# Nanobody substitutions at the interface with a Pseudomonas DUF1493 protein

The target, a DUF1493 family protein from Pseudomonas: MSRFLSSAELHGVLGDLVKDPEMDLNGICVRLQLDLRDLLNQLALAMARFFSEGAWDFHDCDYVMNILFSDIVDLSMHADMPEPAFSIYLAFDAGEYWHRGDTKDECPWEKWTRPDIERILREVGSSAAATAIHQA

The starting binder, a 120-residue nanobody: EVQLVESGGGLVQPGGSLRLSCAASGFTFSSHTMSWVRQAPGKGLEWIGRIYTEGPTKYNPSLKSLVTISRDNSKNTLYLQMNSLRAEDTATYYCATYEELSSGGHKYYWGQGTTVTVSS

The predicted pose of the binder on its target:
Amino acid sequence: MSRFLSSAELHGVLGDLVKDPEMDLNGICVRLQLDLRDLLNQLALAMARFFSEGAWDFHDCDYVMNILFSDIVDLSMHADMPEPAFSIYLAFDAGEYWHRGDTKDECPWEKWTRPDIERILREVGSSAAATAIHQA
Amino acid sequence: EVQLVESGGGLVQPGGSLRLSCAASGFTFSSHTMSWVRQAPGKGLEWIGRIYTEGPTKYNPSLKSLVTISRDNSKNTLYLQMNSLRAEDTATYYCATYEELSSGGHKYYWGQGTTVTVSS
């Protein structure tokens, strides 16, 4: 049972998460009639999309992905790792610091996060989820 | 075979300190990002933090003042130092890591966990 969040629903959930990072996502799932896996994947895809389009900066997207991390990992203890949510989290995580061989003139999220996010979005773009990304 | 074995848990008084260890085997420890997570009774998982291959650490902001993560690549061991422990820190503590699969996904590995009880 999968449905796409409307733009209003999506921004409402994101606003709530930023205000209350400790909130229970299961309550949101019940209210929106959405599985936790699907919610995590749609929120992560929104962060990837917003970052790629320049609508949100790295810091704001990364903050949300850090909020989602515990739920992503907790779900993985009972089922397959949520993807693309986990891959998107790792892409943002890679942009948080300078890696070996980087120079301090280089921007970590431009060097490490953006290429991975673009790759993930292209891979999702070859499926039904691509319609949502294209129309957003 | 990847194995992660946590140790050092036990009963501790409020205000006390405890150091947990995670012995790793079956993979190249120095090439993996390592994480600590915990699960209090009846609660979901709470991320504590991680330590990258290059040495930097990242912490859950709500726990940052209480914990320090370190690693010793020569001993294949991850550490979690906890200070000023409170009853709410009672939980099972897990170390974890992941690796990228050739298919583009990830495989996540968990230890058995070690239980810390903070008596009040």
């Amino acid at each position: 049972m999968s449905r796409f969040l409307s733009s209003a629903e999506l921004h409402g959930v994101l606003g709530d998460l930023v205000k209350d990072p400790e909130m229970d996502l299961n309550g949101i799932c019940v209210r929106l009639q959405l599985d936790l896996r699907d919610l995590l994947n749609q929120l992560a895809l929104a962060m990837a999309r917003f970052f790629s389009e320049g609508a949100w900066d790295f810091h704001d997207c990364d903050y949300v992905m850090n909020i989602l991390f515990s739920d992503i990992v907790d779900l993985s203890m009972h089922a397959d790792m949520p993807e693309p949510a986990f891959s998107i989290y790792l892409a943002f995580d890679a942009g948080e610091y300078w890696h070996r061989g980087d120079t301090k003139d280089e921007c970590p999220w431009e060097k490490w996060t953006r290429p991975d996010i673009e790759r993930i979005l292209r891979e999702v773009g070859s499926s039904a989820a691509a319609t949502a990304i294209h129309q957003a | 075979e990847v194995q992660l074995v946590e140790s050092g848990g036990g009963l501790v008084q409020p205000g006390g300190s405890l150091r947990l260890s995670c012995a790793a085997s079956g993979f190249t420890f120095s090439s993996h990002t390592m994480s600590w997570v915990r699960q209090a009774p009846g609660k979901g998982l709470e991320w504590i933090g991680r330590i990258y291959t290059e040495g930097p650490t990242k912490y859950n902001p709500s726990l940052k003042s209480l914990v320090t993560i370190s690693r010793d690549n020569s001993k294949n061991t991850l550490y979690l130092q906890m200070n000023s422990l409170r009853a709410e820190d009672t939980a099972t503590y897990y170390c974890a890591t992941y690796e990228e699969l050739s298919s583009g996904g990830h495989k996540y590995y968990w230890g058995q966990g070690t239980t810390v009880t903070v008596s009040s």

The target site combined a hydrophobic surface (Phe69, Val73, Met77, Met81, Phe86, Leu90), an acidic helical patch (Asp93, Glu96) and a loop spanning Tyr97 to Arg100. The nanobody's framework and CDR3 loop covered the hydrophobic surface, while CDR2 faced the acidic patch and target loop. Numbering is sequential along each chain and follows no antibody scheme.

All structures and binding outcomes were computed predictions, not measurements. Each variant was built on the running best, initially the starting binder, and its substitutions were carried forward only if it ranked higher.

## The CDR2 and CDR3 tyrosines

The Tyr52Trp variant was predicted to bind less strongly than the running best. Binder Tyr52 had hydrogen-bonded to target Asp93 and Glu96 and rested against Tyr97. Tryptophan is bulkier and lacks the hydroxyl, either of which may have mattered, but the variant could not be placed reliably on the target.

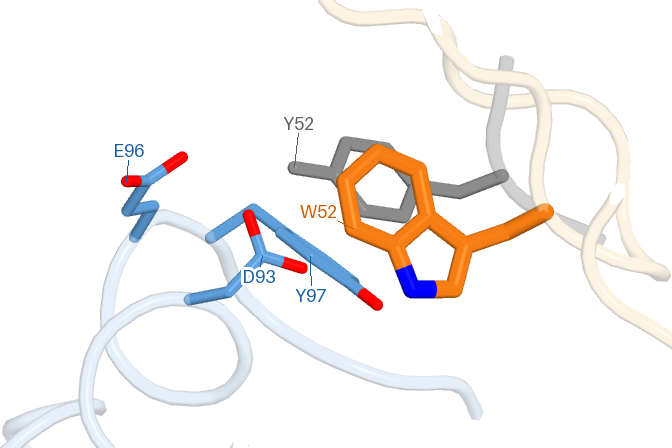
Tyr52Trp beside target Asp93, Glu96 and Tyr97, with the old side chain in gray, the new in orange and target residues in blue. The close-ups each come from a single predicted structure, whose polar contacts are dashed; the text goes by what most predictions agree on, which may be fewer bonds.

According to the structural model, Tyr108Val decreased binding. In CDR3, Tyr108 had lain against target Val73, Met81 and Phe86. No dependable pose emerged with valine, whose short, branched side chain probably could not reach across this hydrophobic patch.

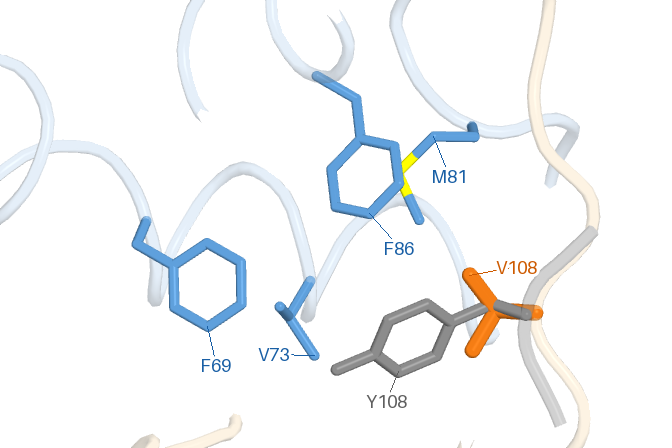
Tyr108Val with target Phe69, Val73, Met81 and Phe86.

The prediction for Tyr108Met was a large gain in affinity, and this variant became the running best. Methionine kept the contacts with target Val73 and Met81 but gave up Phe86. Its flexible, nonpolar chain may have fitted the patch more comfortably than a rigid ring.

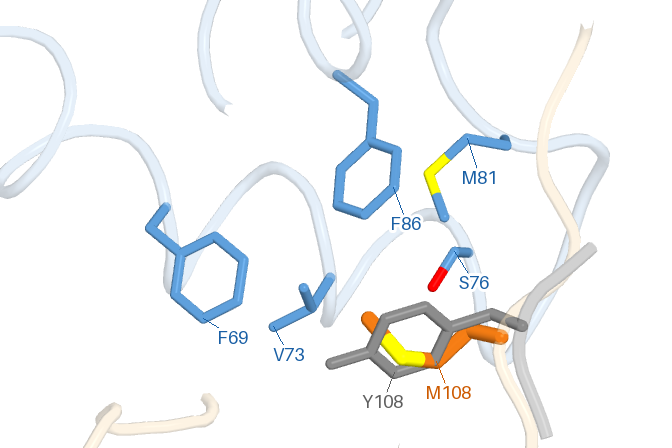
Tyr108Met with target Val73, Ser76, Met81 and Phe86.

Introducing Tyr98Phe produced no appreciable shift in predicted binding, so CDR3 retained Tyr98. Either ring packed against target Phe86 and Leu90, suggesting that the hydroxyl contributed little. Elsewhere, binder Arg50 lost its salt bridge to target Asp93, and binder Glu54 its hydrogen bond to the target Arg100 backbone, without evident cost.

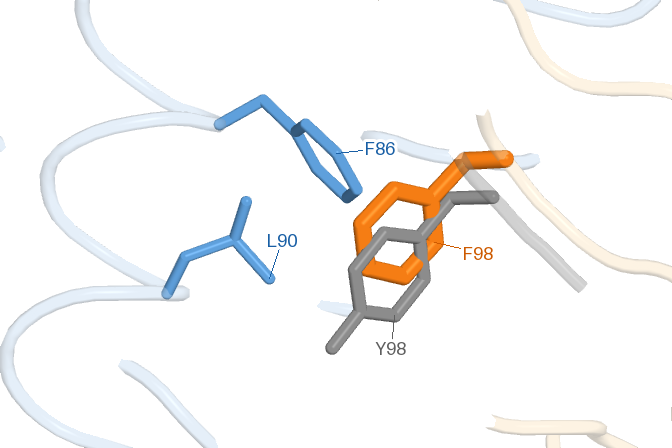
Tyr98Phe beside target Phe86 and Leu90.

## CDR2 at the acidic patch

In this binder, Glu54Val + Lys58Asn sharply reduced predicted binding. Binder Glu54 had contacted target His99 and the Arg100 backbone, while binder Lys58 had hydrogen-bonded to target Asn66 and formed salt bridges with Asp93 and Glu96. Neutral asparagine cannot supply that charge pairing, but the modelled complex was uncertain and neither substitution could be blamed alone.

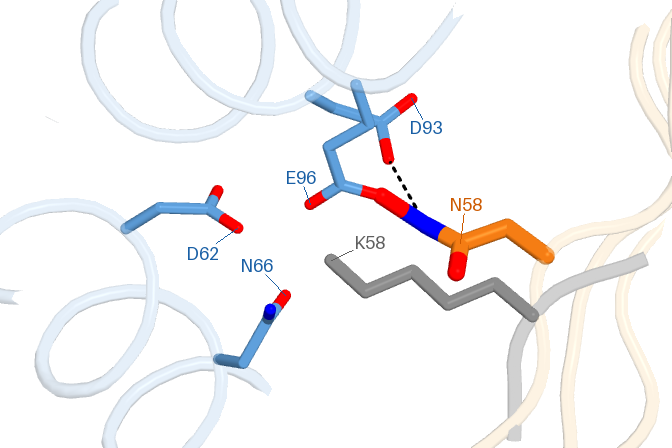
Lys58Asn with target Asp62, Asn66, Asp93 and Glu96.

Assessed again with Met108 in place, Tyr52Trp was predicted to bind far less strongly than the running best. Here the tyrosine had hydrogen-bonded to target Asp93 and packed against it and Tyr97. Tryptophan again gave no trustworthy pose, consistent with limited room at this position.

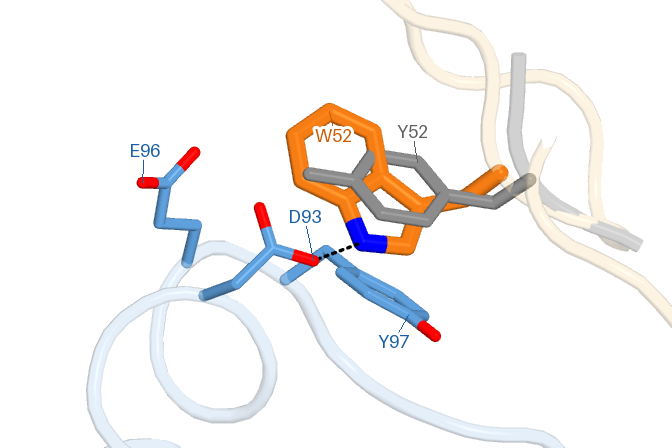
Tyr52Trp with target Asp93, Glu96 and Tyr97.

The model indicated that Lys58His decreased binding. Histidine hydrogen-bonded to target Asp93 and Glu96, but the salt bridges and the bond to target Asn66 disappeared. Binder Pro56 gained contact with target Tyr97, while binder Glu54 lost its bond to the target backbone. Being mostly uncharged, histidine probably complemented the acidic patch less well than lysine.

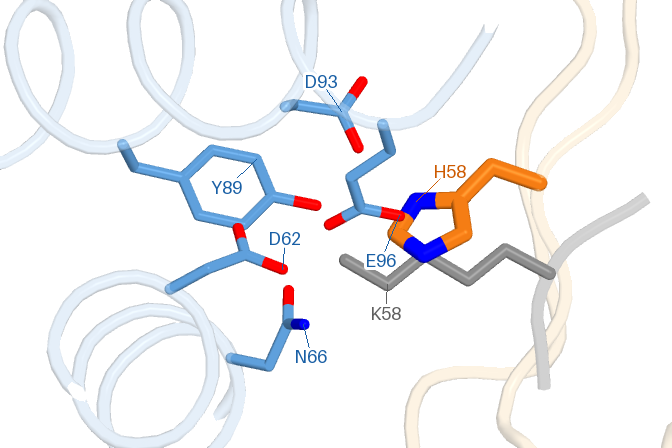
Lys58His with target Asn66, Tyr89, Asp93 and Glu96.

## The hydrophobic patch and the charged contacts

For Met108Leu, the expected result was a loss in affinity. Where methionine had packed against target Val73 and Met81, leucine only grazed those residues and Ser76. Since both side chains are hydrophobic, the difference probably lay in leucine's branching and shorter reach.

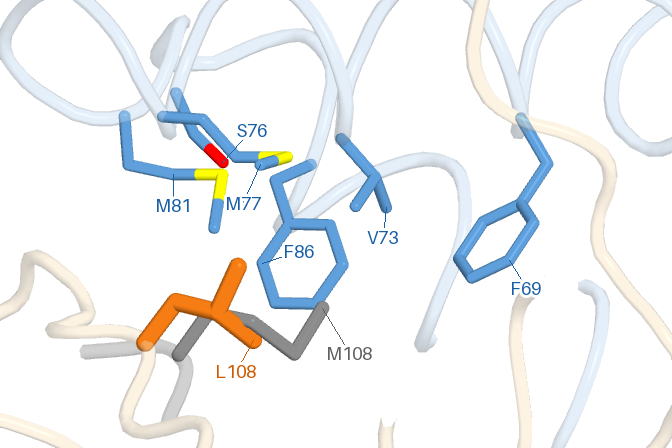
Met108Leu with target Val73, Ser76, Met77 and Met81.

Introducing Arg50Ile + Lys58Arg in CDR2 brought a steep decline in computed binding. Binder Arg50 had hydrogen-bonded to target Tyr89 and paired with Asp93, whereas isoleucine scarcely reached Tyr89. The new Arg58 made equivalent interactions but lacked lysine's salt bridge to target Glu96, and binder Pro56 gained contact with target Tyr97. Poorer coverage of the acidic patch was a plausible cause, although neither substitution was examined alone.

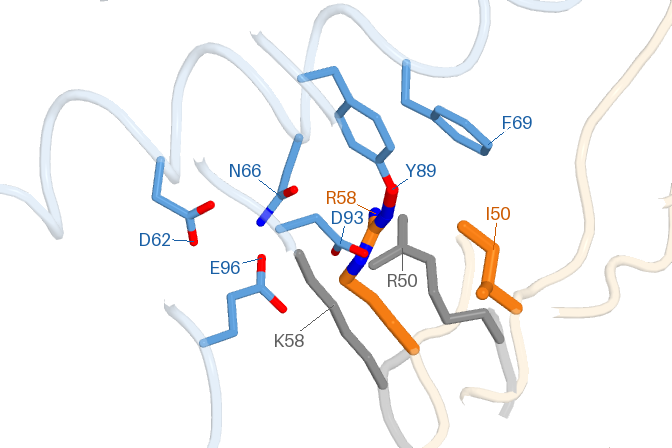
Arg50Ile + Lys58Arg with target Asn66, Tyr89, Asp93 and Glu96.

Met108Phe greatly reduced modelled binding. Phenylalanine contacted target Val73, Met81 and Phe86, as the original tyrosine had, and binder Glu54 lost its bond to the target backbone. These contacts did not readily explain so large a loss, though the poor showing of both aromatic residues suggested that a ring fitted awkwardly here.

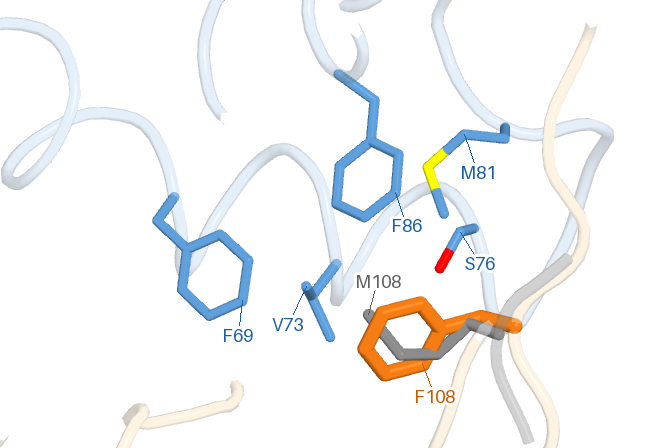
Met108Phe with target Phe69, Val73, Met81 and Phe86.

The Lys58His + Gly105Tyr variant was predicted to bind much less strongly than the running best. It removed lysine's salt bridges and put a large ring in CDR3, where glycine had only brushed target Glu83. No reliable complex was obtained. Because Lys58His alone had cost less, the tyrosine probably added a penalty, perhaps through crowding or altered loop shape.

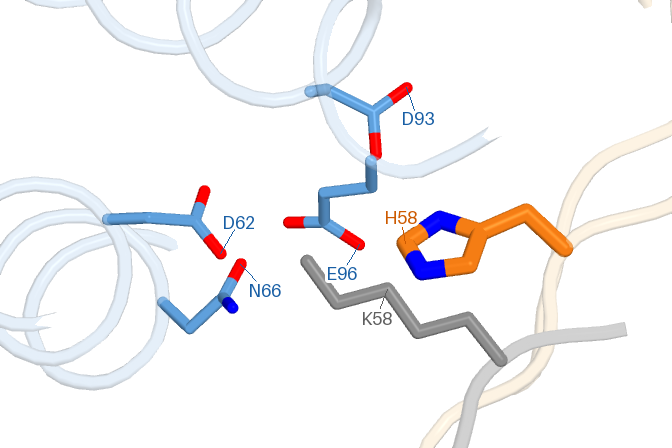
Lys58His with target Asp62, Asn66, Asp93 and Glu96.

According to the model, Met108Asp greatly decreased binding. Methionine's packing against target Val73 and Met81 gave way to an uncertain pose. Aspartate is short and charged, and burying it against these nonpolar residues would probably strip away its water without compensation.

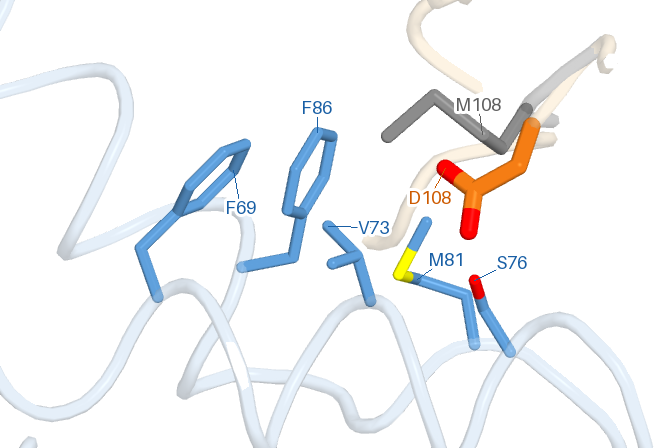
Met108Asp, laid onto the earlier design's pose, with target Val73, Met81 and Phe86.

## CDR2 and the target loop

The prediction for Glu54Trp was a large loss in affinity. Tryptophan still lay against target His99 but made no hydrogen bond to the Arg100 backbone. That bond had vanished harmlessly with Tyr98Phe, so added bulk, or the removal of negative charge near the target arginine, may have mattered more.

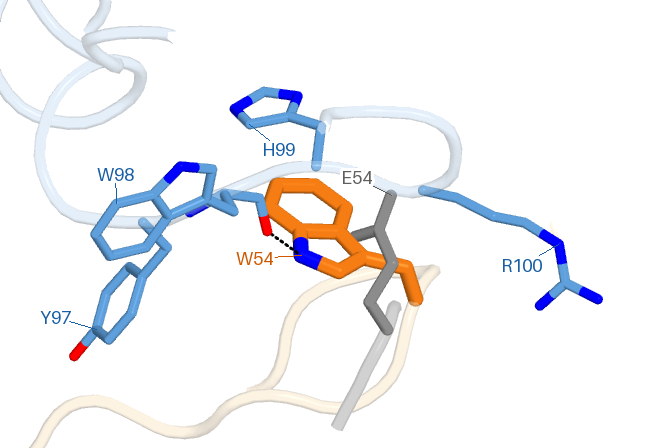
Glu54Trp with target Tyr97, Trp98, His99 and Arg100.

Introducing Glu54Ser + Met108Phe led to a steep decline in predicted binding. The original residues had engaged target His99 and Arg100 in the loop and Val73 and Met81 in the hydrophobic patch; their replacements could not be positioned with confidence. Met108Phe alone had been very damaging, leaving serine's effect unresolved.

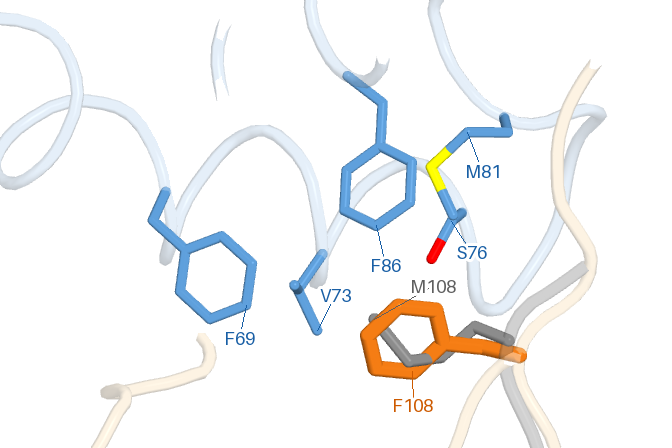
Met108Phe with target Val73, Ser76, Met81 and Phe86.

In this binder, Arg50Gly + Pro56Trp boosted predicted binding, and both substitutions entered the running best. Glycine surrendered arginine's interactions with target Tyr89 and Asp93, while tryptophan packed against target Tyr97 and Trp98, where proline had made no lasting contact. Binder Glu54 also met target Tyr97, and framework Leu45 and Asn60 gained hydrogen bonds to target Asp74 and Ser70, respectively. Aromatic packing may have outweighed the lost salt bridge, or glycine may have let the binder settle differently; their contributions were not separated.

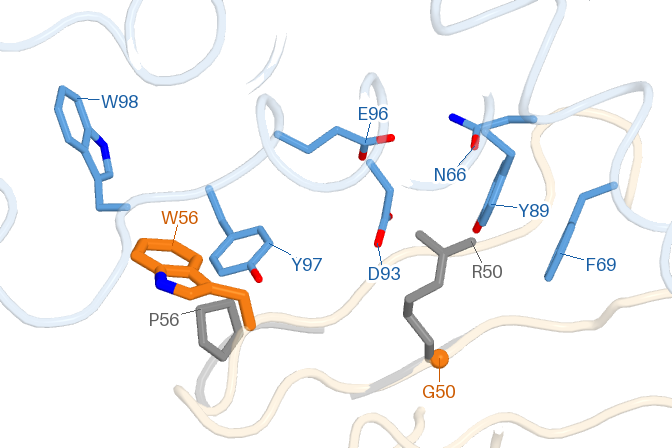
Arg50Gly + Pro56Trp with target Tyr89, Asp93, Tyr97 and Trp98.

The Tyr52Val variant was predicted to bind more strongly than the running best and replaced it. Valine kept the contact with target Tyr97 but relinquished Asp93. Binder Glu54 shifted its packing from target Tyr97 to Arg100, and binder Ser62 lost contact with target Pro21. The contacts alone did not explain the gain, though a smaller residue may have eased crowding near binder Trp56.

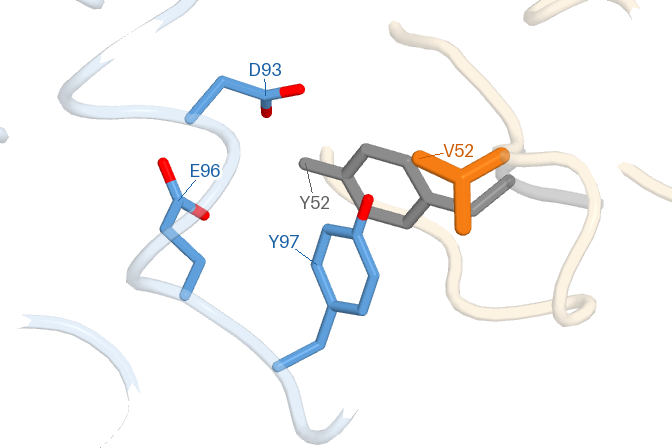
Tyr52Val with target Asp93, Glu96 and Tyr97.

## The interface as a whole

The best design overall carried Arg50Gly + Tyr52Val + Pro56Trp + Tyr108Met. It ranked far above the starting binder in predicted binding, and its interface was modelled with confidence.

Its sequence: EVQLVESGGGLVQPGGSLRLSCAASGFTFSSHTMSWVRQAPGKGLEWIGGIVTEGWTKYNPSLKSLVTISRDNSKNTLYLQMNSLRAEDTATYYCATYEELSSGGHKMYWGQGTTVTVSS

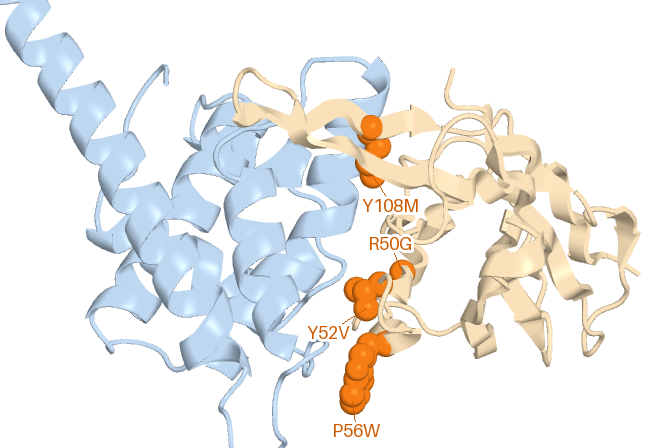
The whole final complex, with the target in pale blue, the binder in pale orange and side chains that differ from the start as orange spheres.

On the target's hydrophobic surface, the predictions favored flexible, unbranched methionine at binder position 108 over aromatic, branched or acidic residues. Either tyrosine or phenylalanine served at position 98, covering target Phe86 and Leu90 alongside binder His106. Framework Leu45, Trp47 and Trp110 supplied further packing around target Phe69, Val73 and Met77, although they were never varied.

At the acidic patch and loop, the predictions favored lysine at binder position 58, paired with target Asp93 and Glu96, and glutamate at 54, beside target His99 and Arg100. They also favored tryptophan at 56, against target Tyr97 and Trp98, together with glycine at 50 and, in that setting, a compact valine at 52. They argued against histidine at 58 and tryptophan at 52 or 54, suggesting that the value of a large aromatic residue in CDR2 depended closely on where it sat.